# Side-chain substitutions in a minibinder against molybdopterin synthase

The target is the catalytic subunit of molybdopterin synthase from Chloracidobacterium.

Target sequence: MIEHLDNGDLVGIVAEPIETQAVVRQLVRECAGAVVTFEGVVRDNLHGRRTRHLDYEAYIPMAVKMLRRVAAEAHVKFPDIDRVALIHRIGRLHVSETSVLVVVTAAHRAVAFDACRFGIDRIKTTVPIWKHEYFEDGDVWVEGVRPSLP

Starting binder sequence: SEEEELEEAIRRFLRYMTKKEKEKVKRLLKMLLKAIKKGEKKKAEEIKMELVIHLKKFEPAAPEAYRIIMRQFAKNTERAAEIFLRVVEEVLRQ

Here is the predicted structure of the unmutated complex.
């Protein structure tokens, strides 16, 4: 479900395909001179293995609260932006489907780019959404490198 | 059992943390359980959010463990936090 916030921002966890251009049309106002959009899409490979599909899951109540927080943080950090959309799809996704959409509108392009980058980075580092990748050659969770910390 | 699976997932997850990072988990879990037991719902939710943010940093290293932990926190926060606190205290004593 996509939540319409009081300031016109859009946040949500959705089970259906993300309709990117419909979200952009809802977000853009006459005061906006720039629209920056980021889509995270499912690739056909990971670490040299071919992806069959992947499942996204979320701690939904907490994820929604955190999407609202990221939107609020974006406005605090970038007070010159107009509106933000932060939408993540869950369930089974196939190659080339959009898993996450970030849209920022603003009068000018520089702040729109900066806030869009901030939005996706904050989603990936804070929001409790995870994936389970299913490879054509078998299913194994990929354990990673220890995170770089300050 | 689910609790045994959770405990094993927590042990795997903690391997990717330094001592300082584990100490932060312990502090947040103690604060969370205290807020829950006092019925301080807003405070408990704020602490849970901070804990989830901290844990998310390690999800790339141990995604399966993260999934198990998050599912159990969503199902029963207090019980998941109790188990996590017991395990992290045990690991820190070693």
């Amino acid at each position: 479900m996509i939540e319409h916030l009081d300031n016109g921002d859009l946040v949500g966890i959705v089970a259906e395909p993300i309709e990117t251009q419909a979200v952009v049309r809802q977000l853009v106002r006459e005061c906006a001179g720039a629209v920056v959009t980021f889509e995270g899409v499912v690739r056909d490979n990971l670490h040299g293995r071919r992806t069959r599909h992947l499942d996204y899951e979320a701690y939904i109540p907490m994820a929604v609260k955190m999407l609202r927080r990221v939107a609020a943080e974006a406005h605090v950090k970038f007070p010159d932006i107009d509106r933000v959309a932060l939408i993540h799809r869950i369930g089974r996704l196939h190659v080339s489907e959009t898993s996450v959409l970030v849209v920022v509108t603003a009068a000018h392009r520089a702040v729109a780019f900066d806030a869009c980058r901030f939005g996706i980075d904050r989603i990936k580092t804070t929001v409790p959404i995870w994936k389970h990748e299913y490879f054509e050659d078998g299913d194994v969770w990929v354990e990673g490198v220890r995170p770089s910390l300050p | 059992s689910e609790e045994e699976e959770l405990e094993e997932a927590i042990r795997r997850f903690l391997r990717y943390m330094t001592k300082k990072e584990k100490e932060k988990v312990k502090r947040l879990l103690k604060m969370l359980l205290k807020a829950i037991k006092k019925g301080e719902k807003k405070k408990a939710e704020e602490i849970k959010m901070e804990l989830v943010i901290h844990l998310k940093k390690f999800e790339p290293a141990a995604p399966e463990a993260y999934r198990i932990i998050m599912r159990q926190f969503a199902k029963n926060t207090e019980r998941a936090a109790e188990i996590f606190l017991r395990v992290v205290e045990e690991v820190l004593r070693q």

All structures and binding outcomes described here are computed predictions rather than experimental measurements.

(1) The first design makes the substitutions K56E and T77V in the starting binder, which serves as the reference until a design outranks it. Binder K56, in helix 3, lies against target T125, T126 and V127 and hydrogen-bonds to the backbone of V127 and I129, while binder T77 grazes target Y59. With both substitutions included, the binder is predicted to fall far short of the reference. No reliable bound arrangement emerges. A carboxylate facing backbone carbonyls is a plausible cause, although T77V may contribute.

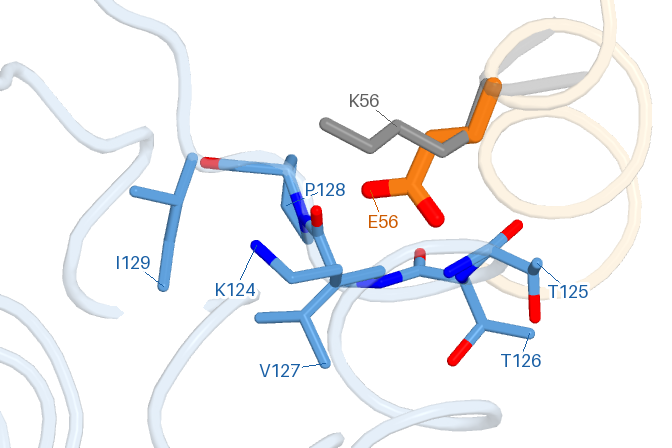
K56E laid onto the reference pose beside target K124 to I129, with the old side chain gray, the new one orange and target residues blue. Here and below, any dashes link polar atoms that lie close in one sampled model; the description keeps to bonds found in a majority of the models.

(2) Y66W enlarges an aromatic residue in binder helix 4 that rests on target W130. For this binder, the substitution is computed to be binding-neutral, and it is not kept. The tryptophan reaches target P128 as well as W130, and binder V52 gains contact with target M62. Either ring seems to cover this patch adequately.

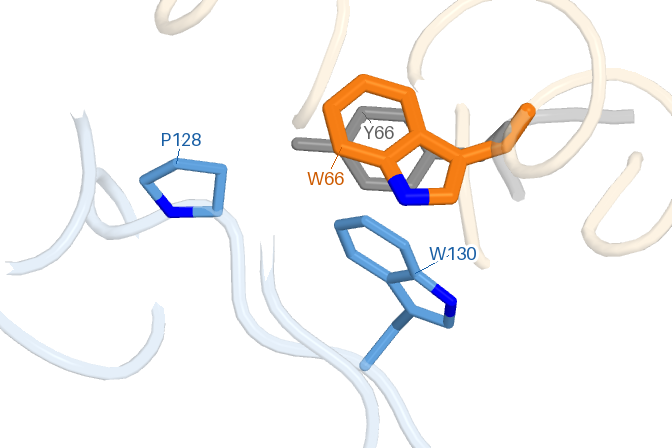
Y66W with target P128 and W130.

(3) K56I puts a branched hydrocarbon in place of the binder lysine that lies along target T125 to V127 and donates hydrogen bonds to the target backbone. The predicted outcome is essentially unchanged affinity, and the reference stands. Isoleucine touches the same three residues without those bonds, while binder V52 shifts from target M66 to M62 and binder R67 meets target H132. The hydrogen bonds thus appear dispensable, perhaps because isoleucine is less costly to bury than a charged group.

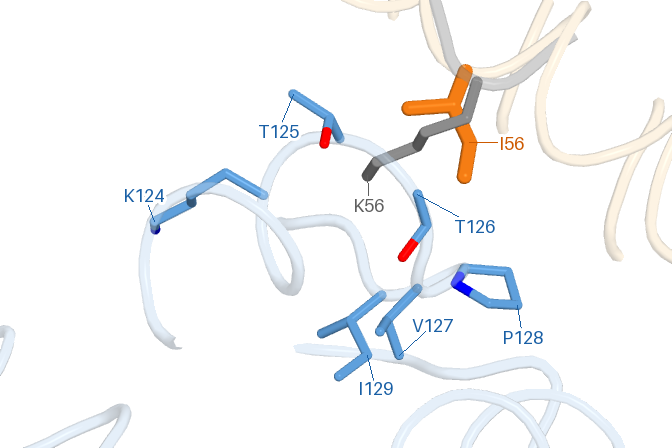
K56I with target residues K124 to I129.

(4) E21F and E45K replace two binder glutamates. E21, in helix 2, forms a salt bridge with target R146 and touches L149, and E45, in helix 3, pairs with target K65. A binder carrying both is expected to underperform the reference by a wide margin. It cannot be placed on the target with confidence. Neither new side chain can pair with a basic residue, and K45 may repel target K65, but the two effects are not separated.

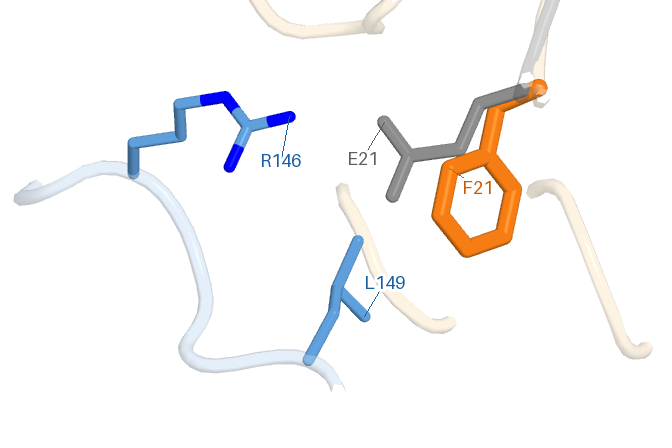
E21F laid onto the reference pose, with target R146 and L149.

(5) F58A and A61Y alter the end of binder helix 3, where F58 rests on target P147 and A61 shares a backbone hydrogen bond with target G144. Together they help predicted binding, and this design becomes the reference. Y61 keeps the backbone bond and lies against target V145 and R146, whereas A58 only brushes R146. Binder T18 and Y66 also gain contacts with target L149 and P128, respectively. Fuller coverage of the target loop probably explains the gain, though neither substitution can be credited alone.

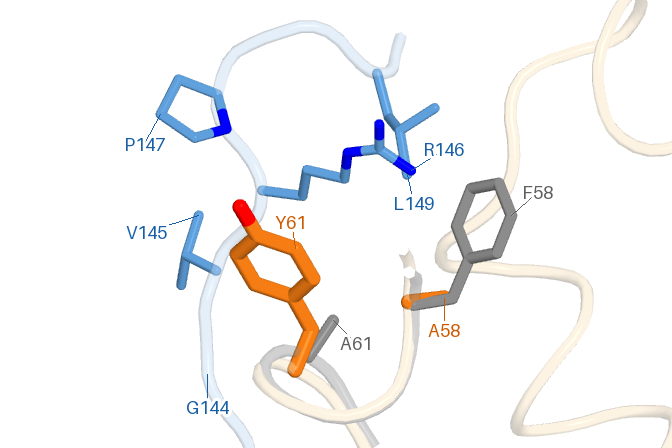
A61Y and F58A with target G144 to P147 and L149.

(6) M70F introduces a rigid ring in binder helix 4, where methionine lies against target W130. The predicted outcome is a large loss of affinity. Phenylalanine touches both Y59 and W130 of the target, but binder Y66 loses target P128. The ring may disturb neighbouring packing that a flexible methionine accommodates, so an added contact need not mean a better fit.

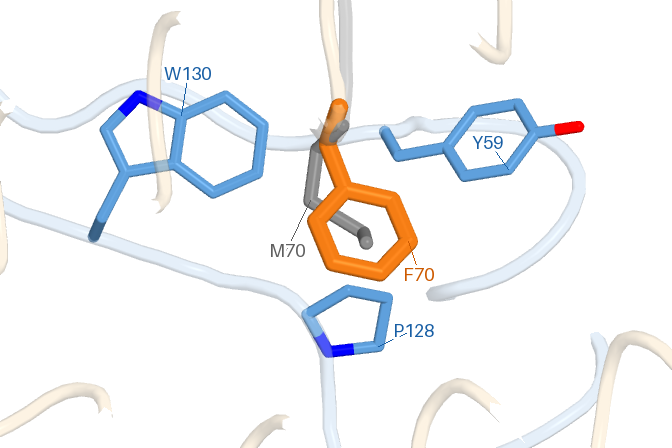
M70F with target Y59, P128 and W130.

(7) E50I removes a charge from binder helix 3 at a position in marginal contact with target R69. As long as it is included, the binder is expected to trail the reference. Isoleucine finds no lasting partner, and binder Y16 no longer lies against target E143. Even a loosely placed glutamate may supply useful attraction to the arginine.

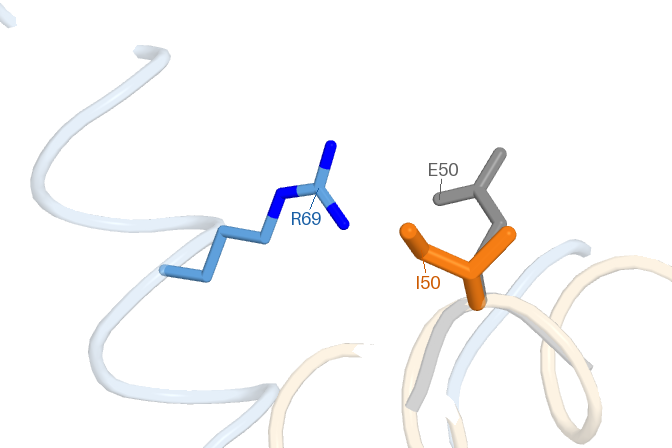
E50I with target R69.

(8) R15V changes a residue in binder helix 1 that grazes target L149, and M49F changes one in helix 3 that nestles among target M62, K65, M66 and R69. The pair hinders modelled binding. Both new residues keep the old partners, while binder K48 gains packing against target Y59 and binder Y16 loses its packing against target E143. Phenylalanine may conform less well to the target helix, although the loss of the binder arginine could also matter.

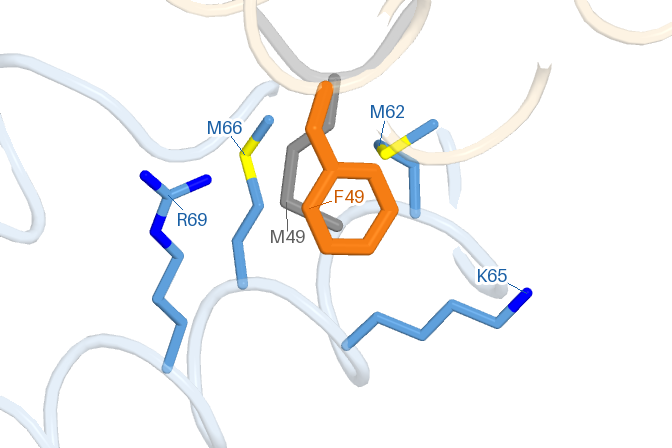
M49F with target M62, K65, M66 and R69.

(9) H54E places an acid in binder helix 3, where the histidine has no persistent contact with the target. The prediction is a gain of affinity, and the design becomes the new reference. The glutamate has no stable target partner either, so contacts do not explain the result. An effect on overall charge or helix stability is possible.

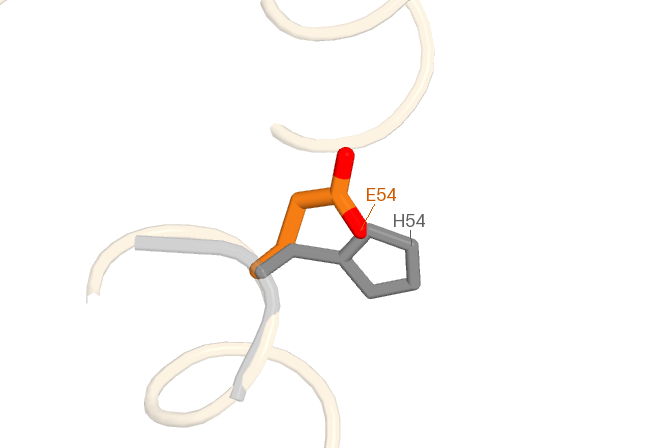
H54E, with no target residue near enough to be drawn.

(10) M49Q and I53Y change neighbouring turns of binder helix 3. M49 contacts target M62, K65, M66 and R69, and I53 spans target M66 and T126. With both present, the binder is predicted to be far weaker than the reference. The modelling yields no dependable complex. A polar amide and a bulky phenol may fit poorly around target M66, though their separate contributions are unknown.

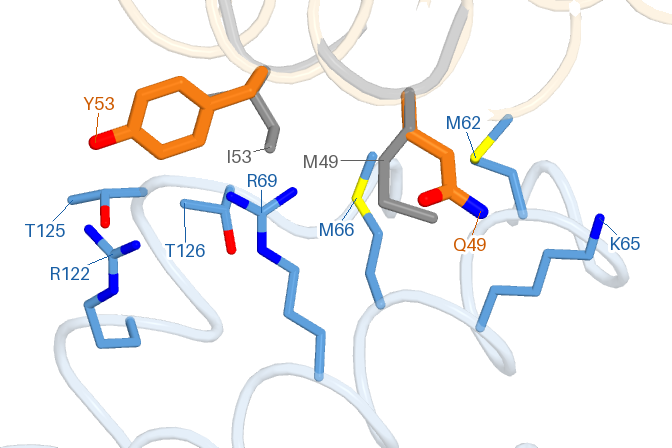
M49Q and I53Y laid onto the reference pose, with target residues including M62, M66, R69 and T126.

(11) E45I and E50K replace binder glutamates that, in the current reference, form salt bridges with target K65 and R69, respectively. For this binder, the combination severely hinders predicted binding. Its position on the target is left uncertain. Removing both acids and setting a lysine near the target arginine probably spoils the charge match with this basic helix face.

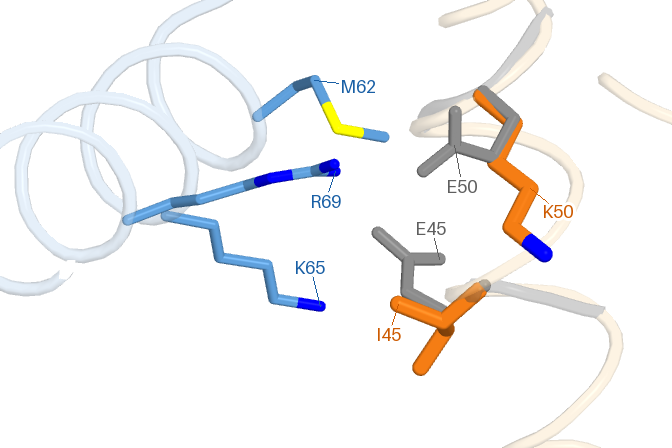
E45I and E50K laid onto the reference pose, with target M62, K65 and R69.

(12) M17A shortens a binder loop residue that skims target R146 and L149, while E45M replaces the binder's salt-bridge partner for target K65. The computed outcome is a loss of affinity. A17 remains peripheral, and M45 lies against target M62 and K65. Binder Y66 loses target P128, and binder R67 loses a salt bridge with target E57. Nonpolar contact may be a poor exchange for the charge pair at position 45, but M17A cannot be excluded as a cause.

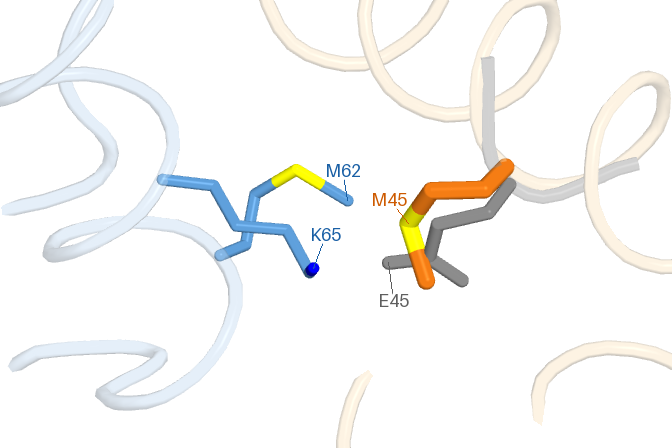
E45M with target M62 and K65.

(13) M49Y is a lone substitution of the binder methionine seated among target M62, K65, M66 and R69. A binder that includes it is expected to underperform the reference. Tyrosine retains only M66 and R69. The salt bridge to target R69 passes from binder E50 to E46, and binder K48 settles against target Y59. As with phenylalanine, a flat ring seems less suited to this surface than a flexible chain.

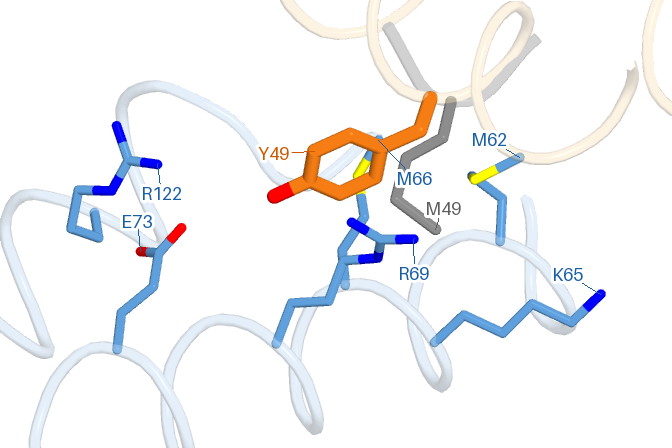
M49Y with target M62, K65, M66, R69, E73 and R122.

(14) E59D shortens an acid in binder helix 3 that lightly touches target I129 and W130. The substitution hinders predicted binding. Aspartate makes no sustained contact, binder K56 loses its packing against target T126 and V127, and binder Y66 leaves target P128, although binder K48 gains packing against target Y59. Since the charge is unchanged, shorter reach or aspartate's lower helix propensity may be responsible.

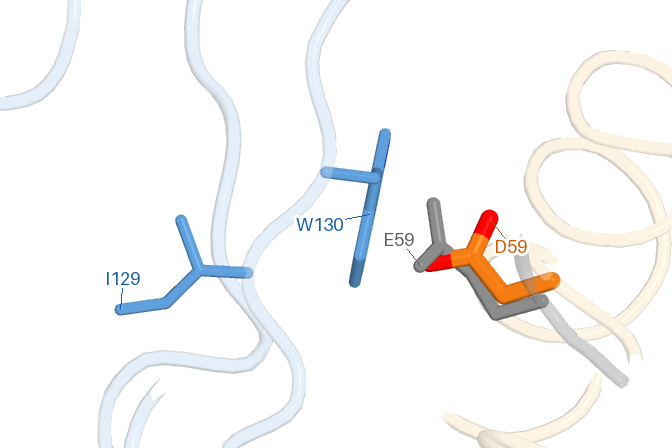
E59D with target I129 and W130.

(15) F73W enlarges a ring in binder helix 4 that only just reaches target Y59. The predicted outcome is a large drop in affinity. Tryptophan presses more fully against Y59, but binder K48 loses its hydrogen bond to that residue. Binder E50 also loses its salt bridge with target R69, and binder K56 its packing against target V127. The extra bulk may push helix 3 away from its partners.

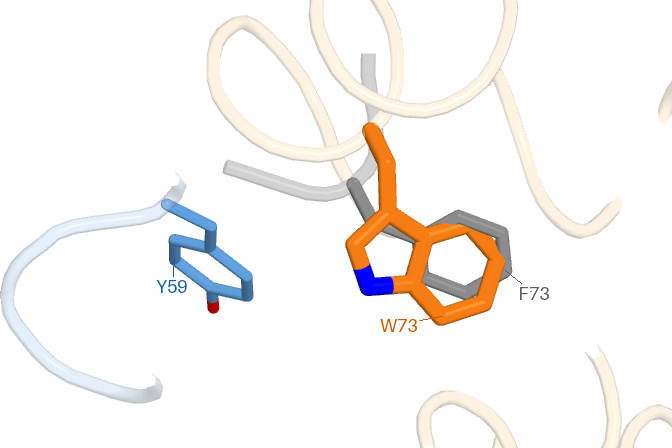
F73W with target Y59.

(16) R71L exchanges an arginine in binder helix 4, salt-bridged to target E57, for a nonpolar residue. With it included, the binder is predicted to outbind the reference, and the substitution is carried forward. Leucine merely brushes target W130, while binder R67 now lies against target E57. Because R67 can also pair with that acid, the second arginine may be redundant, and its removal may ease repulsion between neighbouring positive charges.

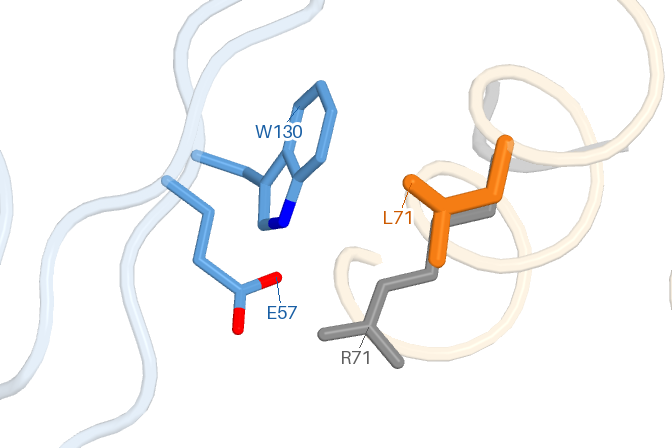
R71L with target E57 and W130.

(17) M17Q puts a polar side chain of similar length in the binder loop, where methionine skims target R146 and L149. The substitution is modelled as binding-neutral and is not adopted. Glutamine makes the same glancing contacts, which suggests that the interface depends little on a hydrophobic residue here.

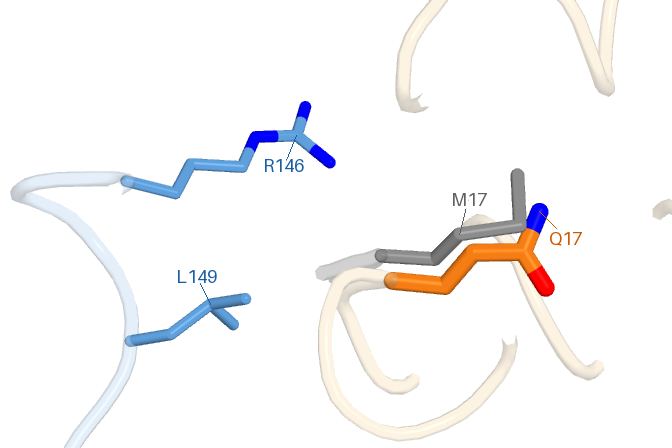
M17Q with target R146 and L149.

The best design overall is design 16, which carries H54E, F58A, A61Y and R71L. It ranks far above the starting binder in predicted binding, and its interface is modelled with confidence.

Final binder sequence: SEEEELEEAIRRFLRYMTKKEKEKVKRLLKMLLKAIKKGEKKKAEEIKMELVIELKKAEPYAPEAYRIIMLQFAKNTERAAEIFLRVVEEVLRQ

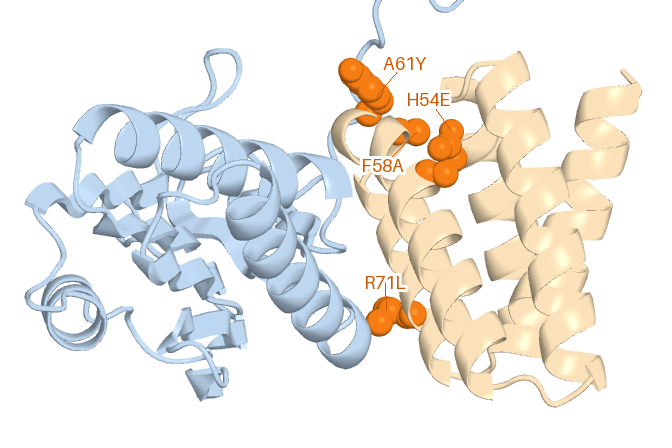
The whole final complex, with the target pale blue, the binder pale orange and side chains that differ from the start shown as orange spheres.

Against this target, the predictions favour a helix 3 with a nonpolar centre and acidic flanks. Binder M49, V52 and I53 cover the surface around target M62 and M66, with methionine preferred at position 49. Binder E45 and E50 meet target K65 and R69, although the evidence for E45 comes only from paired substitutions. Position 56 lies along target T125 to V127 and accepts lysine or isoleucine. Glutamate is favoured over histidine at 54 and over aspartate at 59.

At the target loop from E143 to L149, the favoured design combines binder Y61 with a small residue at 58 and retains the polar contacts of binder Y16 and E21. Around target W130, the predictions favour tyrosine or tryptophan at binder position 66, methionine at 70 and leucine at 71, leaving binder R67 to pair with target E57.

They disfavour aromatic residues at binder position 49, phenylalanine at 70, tryptophan at 73 and, less certainly, an acid at 56. Designs that remove the acids facing the target's basic residues also fare worse, as do those in which extra bulk adds one contact at the expense of established ones.